# Antibody design against a MIP18 family-like domain-containing protein

Target sequence: MIEEEEVWEKLEKVEDPEFGTSMVEMGLIDSVKIKDETVQVRFHLTAPMCPPTFALDMGEQIKESVSDIEGVESVAVQVKNHNRAEELNQRLEEG

Starting antibody Fv, with each chain numbered sequentially: VH: EVQLQQPGPVLVKPGASVRMSCKASGYTFTDYDMNWVKQSHGKSLEWIGIISPFIGVAKYNQKFKGKATLTVDTSSSTAYMELNSLTSEDSAVYYCTRKREIGDDHWIIAYWGQGTSVTVSS VL: DVVLTQTPLSLPVNIGDQASISCKSTKSVAEYRGVTYLDWYLQKPGQSPQLLIYLVSNRASGVPDRFSGSGSGTDFTLKISRVEAEDLGVYYCFQHGGEYTFGSGTKLEIK

In silico complex, binder last:
Amino acid sequence: MIEEEEVWEKLEKVEDPEFGTSMVEMGLIDSVKIKDETVQVRFHLTAPMCPPTFALDMGEQIKESVSDIEGVESVAVQVKNHNRAEELNQRLEEG
Amino acid sequence: EVQLQQPGPVLVKPGASVRMSCKASGYTFTDYDMNWVKQSHGKSLEWIGIISPFIGVAKYNQKFKGKATLTVDTSSSTAYMELNSLTSEDSAVYYCTRKREIGDDHWIIAYWGQGTSVTVSS
Amino acid sequence: DVVLTQTPLSLPVNIGDQASISCKSTKSVAEYRGVTYLDWYLQKPGQSPQLLIYLVSNRASGVPDRFSGSGSGTDFTLKISRVEAEDLGVYYCFQHGGEYTFGSGTKLEIK
């Protein structure tokens, strides 16, 4: 059984590369939803014009950190409020 | 065209505070973070901190915590820096700067204000 | 604490000379996905700094090919193959990627 508190603890360790501060501390995590063995995380960045590769890497770090939780089979990550959000989310789904 | 407009030179007394502006134009103010840089006479550049107008969060170089306060006014597209408890060591030119993406994976410091010269003198 | 130390602090040259500026870091410069975040800026007299080289070796738009950058880890170099009058000023290396640090500066000046 996946505990939402454990997901937030993993997310606290993911840092914004420019600010060097936890995404959770900065309020960058928009939602965490758990259904069965899938965890969905939505996040945004400090700037809508952030380079796409930085946004993708933060999404990948979220996937890796949350995937370490016992019982998690998949992690779905979406970026919000980015100028290229649709493209980035397609790439995050494929990875 | 992106412009960062800063006020001209100011003369202030030790112990006072100064607040300087950086008015942005030519882009959507909340799309990019704003940085501040100190340049002491004839030499080094020091990063003071960064502020996100989009989320309202600032981060400071540890050296400038307690000395500098960064704020934004999104309605006027203006960033502000306040320096408190001024000493002669605070005499410098202060720049606001904005980064620009280059390619999909890089930031560069692309835009600089003209700088505000602060002189702390008794 | 990252410190970027440039040598020399002052570099007197004649027009047409080759110039070489060193930037050394106390820790490996920040790296992200194999990309090293070390840039070079030129500040001409009376002007704000201008980007010259980004990510170790890439020339910014409009920068002549007489400028080149190289290095890795803690040791970086900017070279000018033939100095011209418009090249005079102060050169700074710059590191970012969490903490932002400027080098101590190197003044390029005429002998």
């Amino acid at each position: 059984m996946i505990e939402e508190e454990e997901v937030w603890e993993k997310l606290e360790k993911v840092e914004d590369p420019e600010f060097g501060t936890s995404m959770v501390e900065m309020g960058l995590i928009d939602s965490v939803k758990i259904k069965d063995e899938t965890v969905q995380v939505r996040f945004h960045l400090t700037a809508p014009m952030c380079p796409p590769t930085f946004a993708l890497d933060m999404g990948e770090q979220i996937k890796e950190s949350v995937s370490d939780i016992e019982g998690v089979e998949s992690v779905a990550v979406q970026v919000k409020n980015h100028n290229r959000a649709e493209e980035l989310n397609q790439r995050l789904e494929e990875g | 065209e992106v412009q960062l407009q800063q006020p001209g030179p100011v003369l202030v007394k030790p112990g006072a505070s100064v607040r300087m502006s950086c008015k942005a134009s030519g882009y959507t103010f909340t799309d990019y973070d704003m940085n501040w840089v100190k340049q002491s006479h004839g030499k080094s550049l020091e990063w003071i901190g960064i502020i996100s107008p989009f989320i309202g969060v600032a981060k400071y170089n540890q050296k400038f915590k307690g000395k500098a306060t960064l704020t934004v006014d999104t309605s006027s597209s203006t960033a502000y820096m306040e320096l408190n408890s001024l000493t002669s060591e605070d005499s410098a030119v202060y720049y606001c700067t904005r980064k620009r993406e280059i390619g999909d994976d890089h930031w560069i410091i692309a835009y600089w204000g003209q700088g505000t010269s602060v002189t702390v003198s008794s | 604490d990252v410190v970027l130390t440039q040598t020399p602090l002052s570099l007197p040259v004649n027009i047409g000379d080759q110039a070489s500026i060193s930037c050394k870091s106390t820790k490996s410069v920040a790296e992200y996905r194999g990309v090293t975040y070390l840039d070079w800026y030129l500040q001409k007299p009376g002007q704000s700094p201008q980007l010259l080289i980004y990510l170790v070796s890439n020339r910014a738009s409009g920068v002549p090919d007489r400028f080149s950058g190289s290095g890795s880890g803690t040791d970086f170099t900017l070279k000018i193959s033939r100095v011209e009058a418009e090249d005079l000023g102060v050169y700074y290396c710059f590191q970012h990627g969490g903490e932002y640090t400027f080098g101590s500066g190197t003044k390029l000046e005429i002998k």

All structures here are models, and every statement about binding comes from a computed assessment of the interface rather than a measurement.

Step 1. Heavy-chain Asp31Asn, in CDR-H1, is expected to leave affinity about the same. Both residues pack against target Met49 and make a backbone-to-backbone hydrogen bond with it. Neither contact requires a charge, which probably explains why an amide can replace the carboxylate. The starting antibody remains the working design.

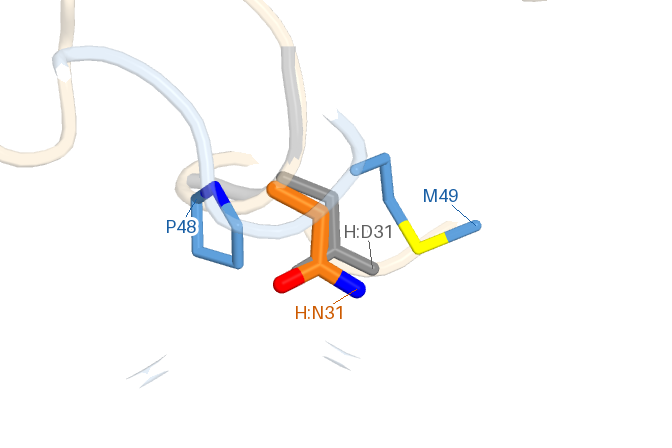
Heavy-chain Asp31Asn beside target Pro48 and Met49, with the old side chain gray, the new one orange and the target's residues blue. Only one of the repeated predictions is pictured each time, with dashes for its possible hydrogen bonds; the text goes by what most predictions agree on, which may be fewer bonds.

Step 2. Pairing heavy-chain Asp104Met in CDR-H3 with light-chain Tyr32Leu in CDR-L1 makes no appreciable difference to predicted affinity. Met104 trades a salt bridge with target Arg84 for packing against it, while keeping the contact with target Pro52 and the backbone hydrogen bonds to target Thr53. Leu32 still lies against target Phe54 and Asp57 but cannot hydrogen-bond to the latter. Retained packing and backbone bonds may cover for the lost polar contacts. Neither mutation is kept.

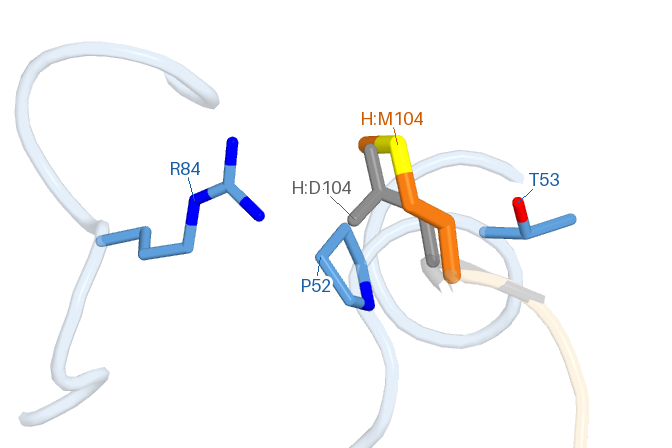
Heavy-chain Asp104Met with target Pro52, Thr53 and Arg84.

Step 3. Heavy-chain His106Phe and Trp107Leu, neighbors in CDR-H3, are together expected to enhance affinity. Position 106 only grazes target Pro51 with either ring. Trp107 hydrogen-bonds to target Glu18 and packs against Cys50, Pro51 and Phe54; leucine gives up that bond and the Cys50 contact, resting on Glu18, Pro51 and Phe54. Nearby, heavy-chain Asp105 gains a hydrogen bond to target Thr53, and light-chain Tyr100 gains one to the target Glu18 backbone, although a few packing contacts disappear. The loops may settle more favorably, but the two mutations cannot be credited separately. Both enter the working design.

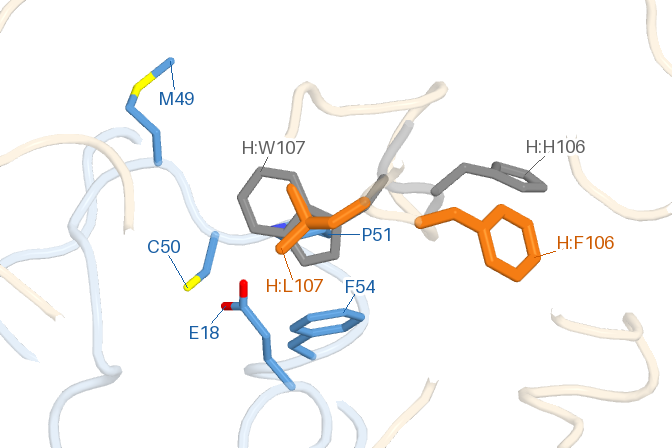
Heavy-chain Trp107Leu and His106Phe with target Glu18, Met49, Cys50, Pro51 and Phe54.

Step 4. With heavy-chain Tyr32Phe in CDR-H1, expected affinity is essentially unchanged. Either aromatic ring packs against target Met49, and the tyrosine hydroxyl has no hydrogen bond with the target to lose. The ring seems to supply the useful contact. The working design retains tyrosine.

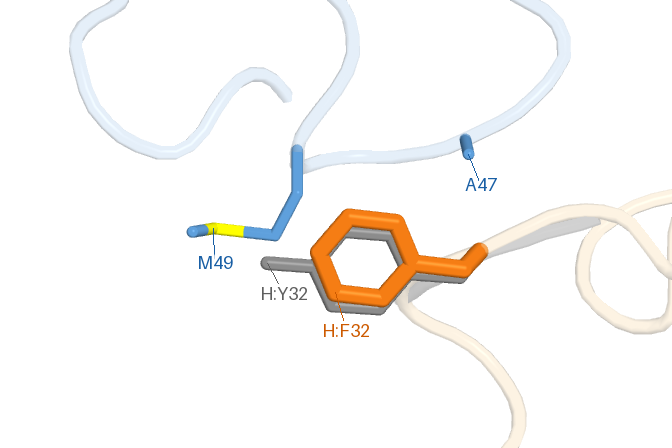
Heavy-chain Tyr32Phe near target Ala47 and Met49.

Step 5. Heavy-chain Phe54Ala, in CDR-H2, is expected neither to enhance nor to reduce affinity. Phenylalanine spreads across target Thr46, Ala47, Pro48 and Asn81, whereas alanine just brushes Thr46 and Pro48. The contacts do not explain why so much packing can go at no apparent cost, a reminder that a well-connected residue need not be essential. The mutation is set aside.

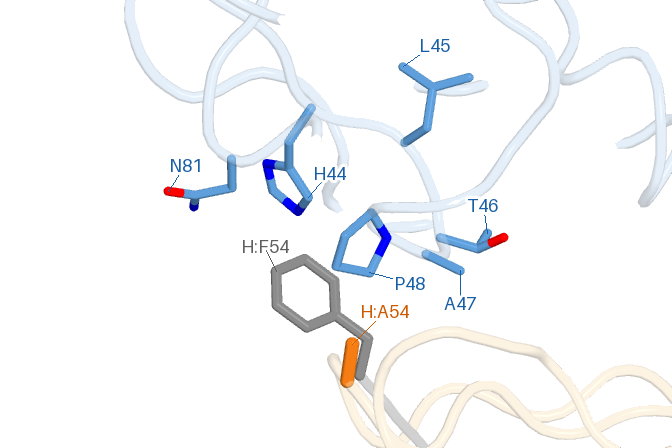
Heavy-chain Phe54Ala beside target His44 through Pro48 and Asn81.

Step 6. Heavy-chain Lys99Asp in CDR-H3, combined with light-chain Gly97Met in CDR-L3, is expected to reduce affinity sharply. Lys99 forms a salt bridge with target Glu18, and aspartate puts a second negative charge in its place. Met97 reaches target Phe54, where glycine only skimmed target Pro17, but heavy-chain Asp33, Ile50 and Lys59 all lose contacts with target Glu18 or Phe19. Turning attraction into repulsion is the likeliest cause, though the added methionine may contribute. Both mutations are dropped.

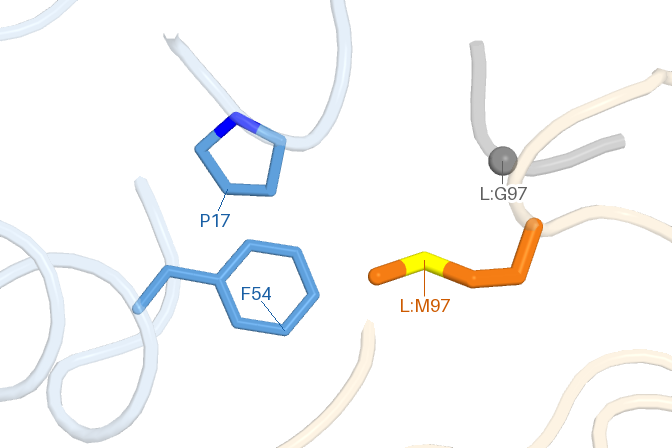
Light-chain Gly97Met with target Pro17 and Phe54.

Step 7. For heavy-chain Ser52Gln in CDR-H2, a large reduction in affinity is expected. Serine sits against target Thr46 and hydrogen-bonds to its backbone; glutamine keeps the packing but loses the bond. Heavy-chain Asp33, Ile50 and Phe54 also lose packing against target Phe19, Glu18 and Thr46, respectively, while the light chain picks up contacts with target Pro17. This pattern suggests that a longer side chain displaces the antibody from a site suited to a short hydroxyl. Serine stays.

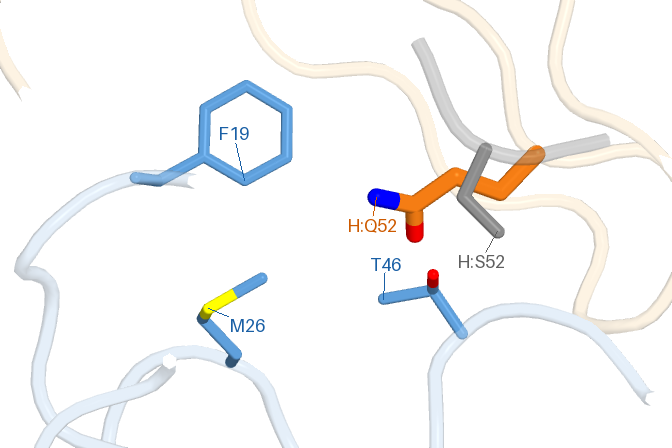
Heavy-chain Ser52Gln among target Phe19, Met26 and Thr46.

Step 8. Introducing heavy-chain Ile50Lys in CDR-H2 and light-chain Tyr100Arg in CDR-L3 is expected to reduce affinity greatly. In the working design, Ile50 packs against target Glu18 and Phe19, and Tyr100 hydrogen-bonds to the Glu18 backbone. The mutant cannot be placed reliably on the target, so its contacts are unknown. Positive charges near a glutamate can look attractive, but two long, charged side chains may be hard to accommodate beside Phe19 and the existing heavy-chain Lys99. The pair is discarded.

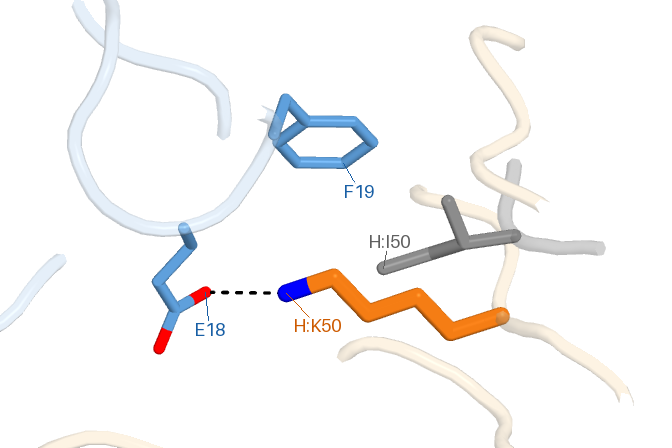
Heavy-chain Ile50Lys with target Glu18 and Phe19.

Step 9. Heavy-chain Ile51Trp, also in CDR-H2, brings a steep fall in expected affinity. Isoleucine has only a glancing contact with target Phe19, and tryptophan makes no consistent target contact. Yet heavy-chain Ser52 stops packing against target Thr46, and heavy-chain Asp33 against target Phe19. The effect is probably indirect, with the bulky indole disturbing the structure that positions these residues. The working design keeps Ile51.

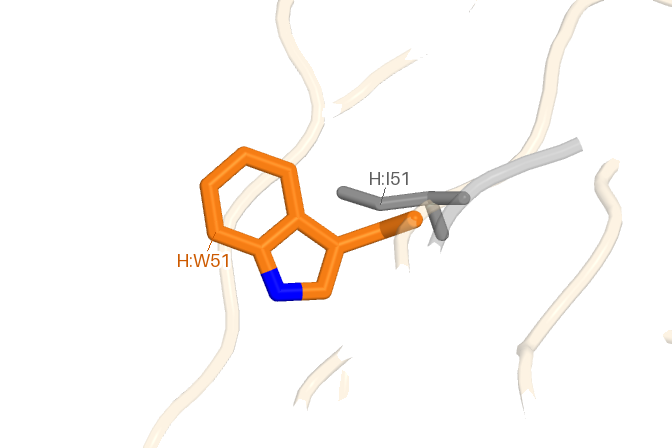
Heavy-chain Ile51Trp, with no target residue close enough to be drawn.

Step 10. Heavy-chain Glu101Leu and Leu107Tyr, both in CDR-H3, are expected to hold affinity roughly level. Glu101 makes little contact beyond a touch on target Met49, whereas Leu101 packs against target Pro51 and Pro52. Tyr107 keeps the contacts with target Glu18 and Pro51, exchanges Phe54 for Cys50, and hydrogen-bonds to the backbones of Met49 and Cys50. Light-chain Tyr100 loses its bond to the target Glu18 backbone. Gains and costs may cancel, and neither mutation is carried forward from this step.

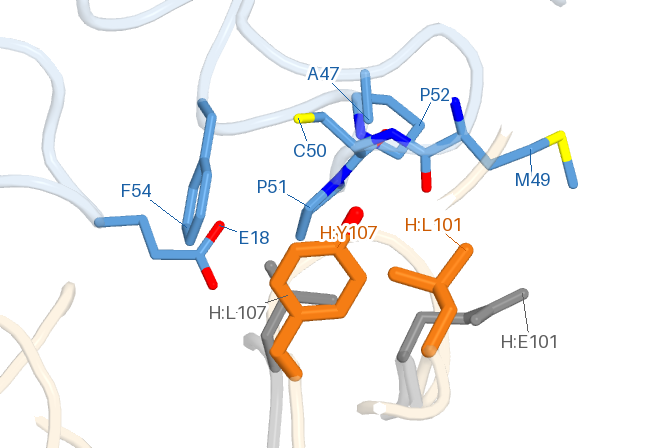
Heavy-chain Leu107Tyr and Glu101Leu near target Glu18, Met49 through Pro52, and Phe54.

Step 11. Heavy-chain Ser52Asp with heavy-chain Phe106Tyr is expected to reduce affinity severely. No dependable bound arrangement emerges, so only the original contacts can guide us. Phe106 has marginal contact with target Pro51, while Ser52 bonds to the target Thr46 backbone. Aspartate is larger and charged, and normally cannot donate a hydrogen bond as serine can. Step 7 makes position 52 the stronger suspect, without clearing Tyr106. Both mutations are rejected.

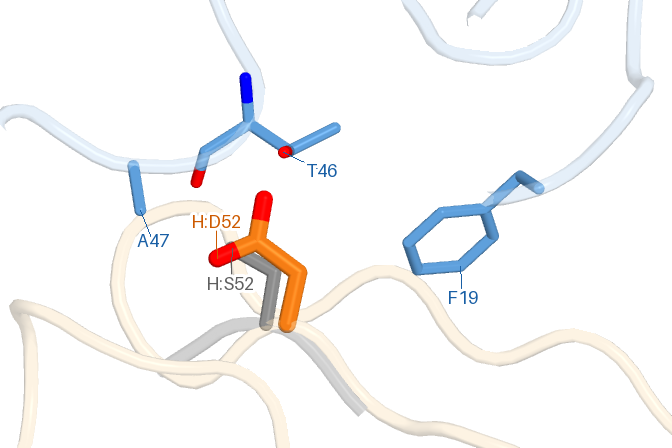
Heavy-chain Ser52Asp beside target Phe19, Thr46 and Ala47.

Step 12. Affinity is expected to decline with heavy-chain Tyr32Val in CDR-H1 and heavy-chain Ile55Gln in CDR-H2. Valine still reaches target Met49, while glutamine exchanges packing on target Thr46 for a hydrogen bond to target His44. Some contacts appear elsewhere, but heavy-chain Asp33, Ile50 and Phe54 lose the same packing as in step 7. Either the smaller residue at 32 or the polar one at 55 could be shifting the fit. The working design stands.

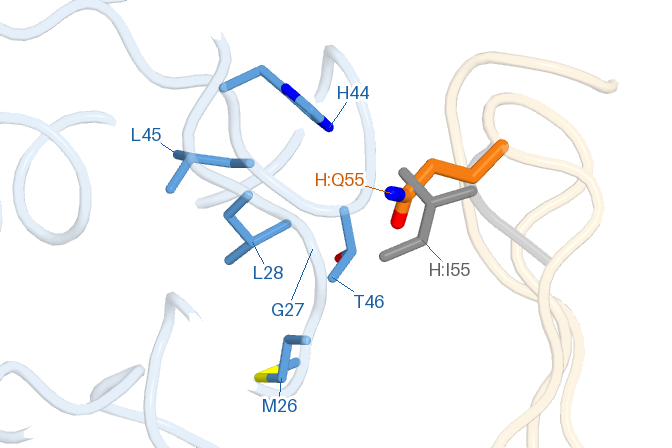
Heavy-chain Ile55Gln near target Met26, Leu28, His44 and Thr46.

Step 13. Combining heavy-chain Phe54Asn in CDR-H2 with heavy-chain Asp104Gly in CDR-H3 is expected to reduce affinity. Asn54 replaces broad packing with a hydrogen bond to the target Thr46 backbone. Gly104 bonds to target Arg84 through its backbone but loses the contacts with target Pro52 and Thr53. Heavy-chain Asp105 takes over the Arg84 salt bridge and gives up its own bond to Thr53. Since alanine is tolerated at 54, and methionine at 104 preserves the Thr53 bonds in step 2, a glycine-induced rearrangement of CDR-H3 is a plausible but unisolated cause. Neither mutation is retained.

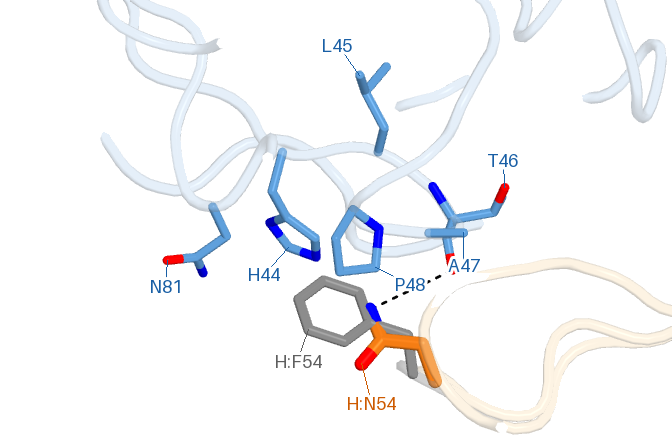
Heavy-chain Phe54Asn beside target His44 through Pro48 and Asn81.

Step 14. Heavy-chain Ala58Gly in CDR-H2 and heavy-chain Asp105Asn in CDR-H3 together lower the expected affinity. Position 58 remains at the fringe of target Phe19, and Asn105 keeps the hydrogen bond to target Thr53, to which light-chain Tyr32 adds another. These contacts do not account for the decline. Extra flexibility from glycine or the loss of a negative charge might matter. The working design is unchanged.

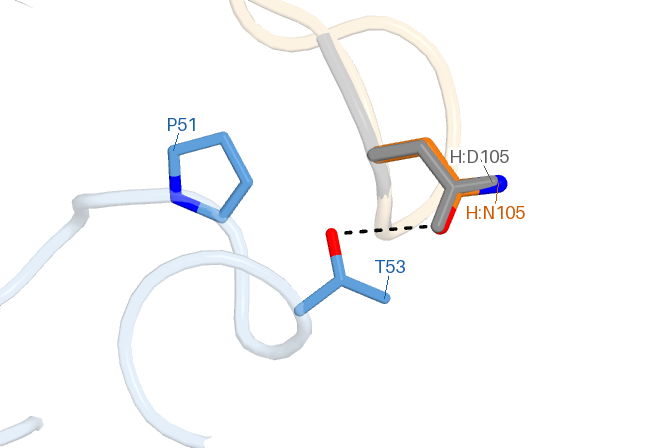
Heavy-chain Asp105Asn with target Pro51 and Thr53.

Step 15. Taken together, heavy-chain Tyr32Phe and Glu101Leu are expected to enhance affinity. Phe32 preserves the packing against target Met49, and Leu101 replaces a scarcely engaged carboxylate with a nonpolar contact on target Pro51. The gain comes even though heavy-chain Leu107 leaves target Phe54 and light-chain Tyr100 loses its bond to the target Glu18 backbone. Tyr32Phe alone is neutral in step 4, which points to Leu101 or to cooperation between the two. Leu101 brings no net gain alongside Tyr107 in step 10, so its benefit seems to depend on context. Both mutations join the working design.

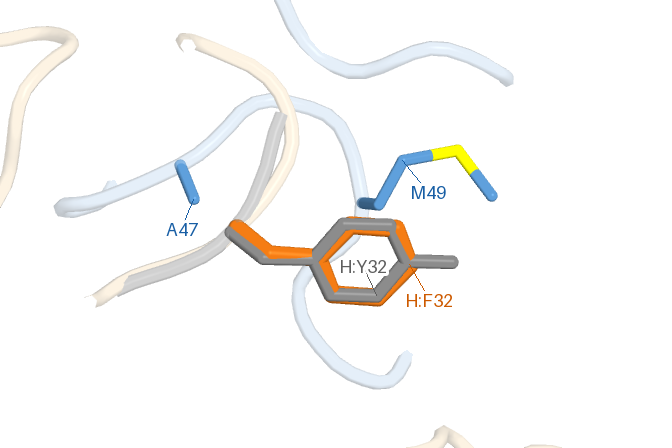
Heavy-chain Tyr32Phe near target Ala47 and Met49.

Step 16. Heavy-chain Asp33Asn, in CDR-H1, is expected to enhance affinity. Aspartate hydrogen-bonds to target Thr46 but holds a negative charge close to target Glu18. Asparagine keeps the Thr46 bond, adds one to Glu18 and packs against target Phe19. The likely explanation is that an amide of nearly the same shape replaces repulsion with a hydrogen-bond donor. The same substitution does little in step 1, where the contacts are indifferent to charge. Asn33 enters the working design.

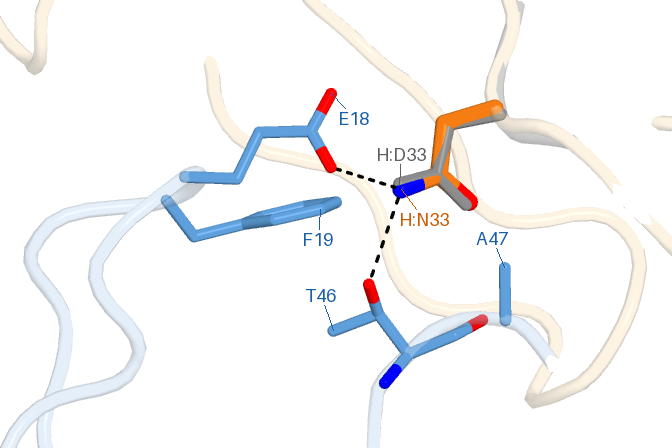
Heavy-chain Asp33Asn among target Glu18, Phe19, Thr46 and Ala47.

The best design overall carries heavy-chain Tyr32Phe, Asp33Asn, Glu101Leu, His106Phe and Trp107Leu, with the light chain unaltered. Its interface is modelled with confidence, and its affinity is expected to be much higher than that of the starting antibody.

Final sequence: VH: EVQLQQPGPVLVKPGASVRMSCKASGYTFTDFNMNWVKQSHGKSLEWIGIISPFIGVAKYNQKFKGKATLTVDTSSSTAYMELNSLTSEDSAVYYCTRKRLIGDDFLIIAYWGQGTSVTVSS VL: DVVLTQTPLSLPVNIGDQASISCKSTKSVAEYRGVTYLDWYLQKPGQSPQLLIYLVSNRASGVPDRFSGSGSGTDFTLKISRVEAEDLGVYYCFQHGGEYTFGSGTKLEIK

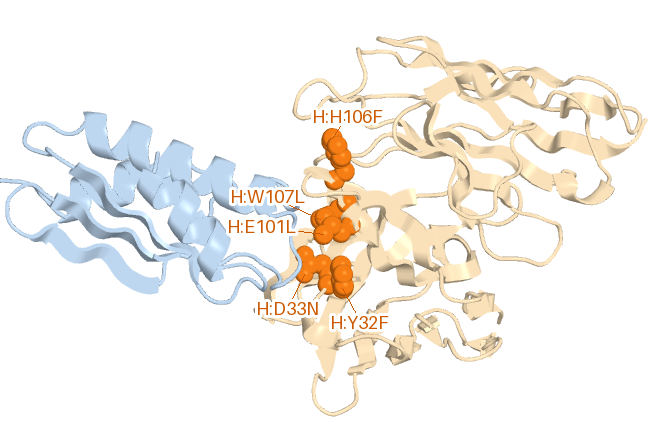
The whole final complex, with the target pale blue, the antibody pale orange and the side chains that differ from the start shown as orange spheres.

For this target, the predictions favor careful matching of charge and size around its Glu18, Phe19 and Thr46. The preferred heavy-chain partners are a positive Lys99, a neutral hydrogen-bonding Asn33, a nonpolar Ile50 and a small Ser52 that reaches the target backbone. Along target Met49 to Pro51, they favor hydrophobic packing from heavy-chain Phe32, Leu101 and Leu107, with Phe106 at the edge. Target Thr53 takes hydrogen bonds from the backbone of heavy-chain Asp104 and from heavy-chain Asp105, while target Asp57 pairs with light-chain Tyr32 and Arg33. Heavy-chain positions 31 and 54 show some latitude.

The predictions argue against acidic side chains beside target Glu18, larger residues at heavy-chain position 52, and a bulky ring at heavy-chain position 51. With less certainty, because these changes come only in pairs, they also disfavor adding positive charges at heavy-chain 50 and light-chain 100, glycine at heavy-chain 58 or 104, and a polar residue at heavy-chain 55.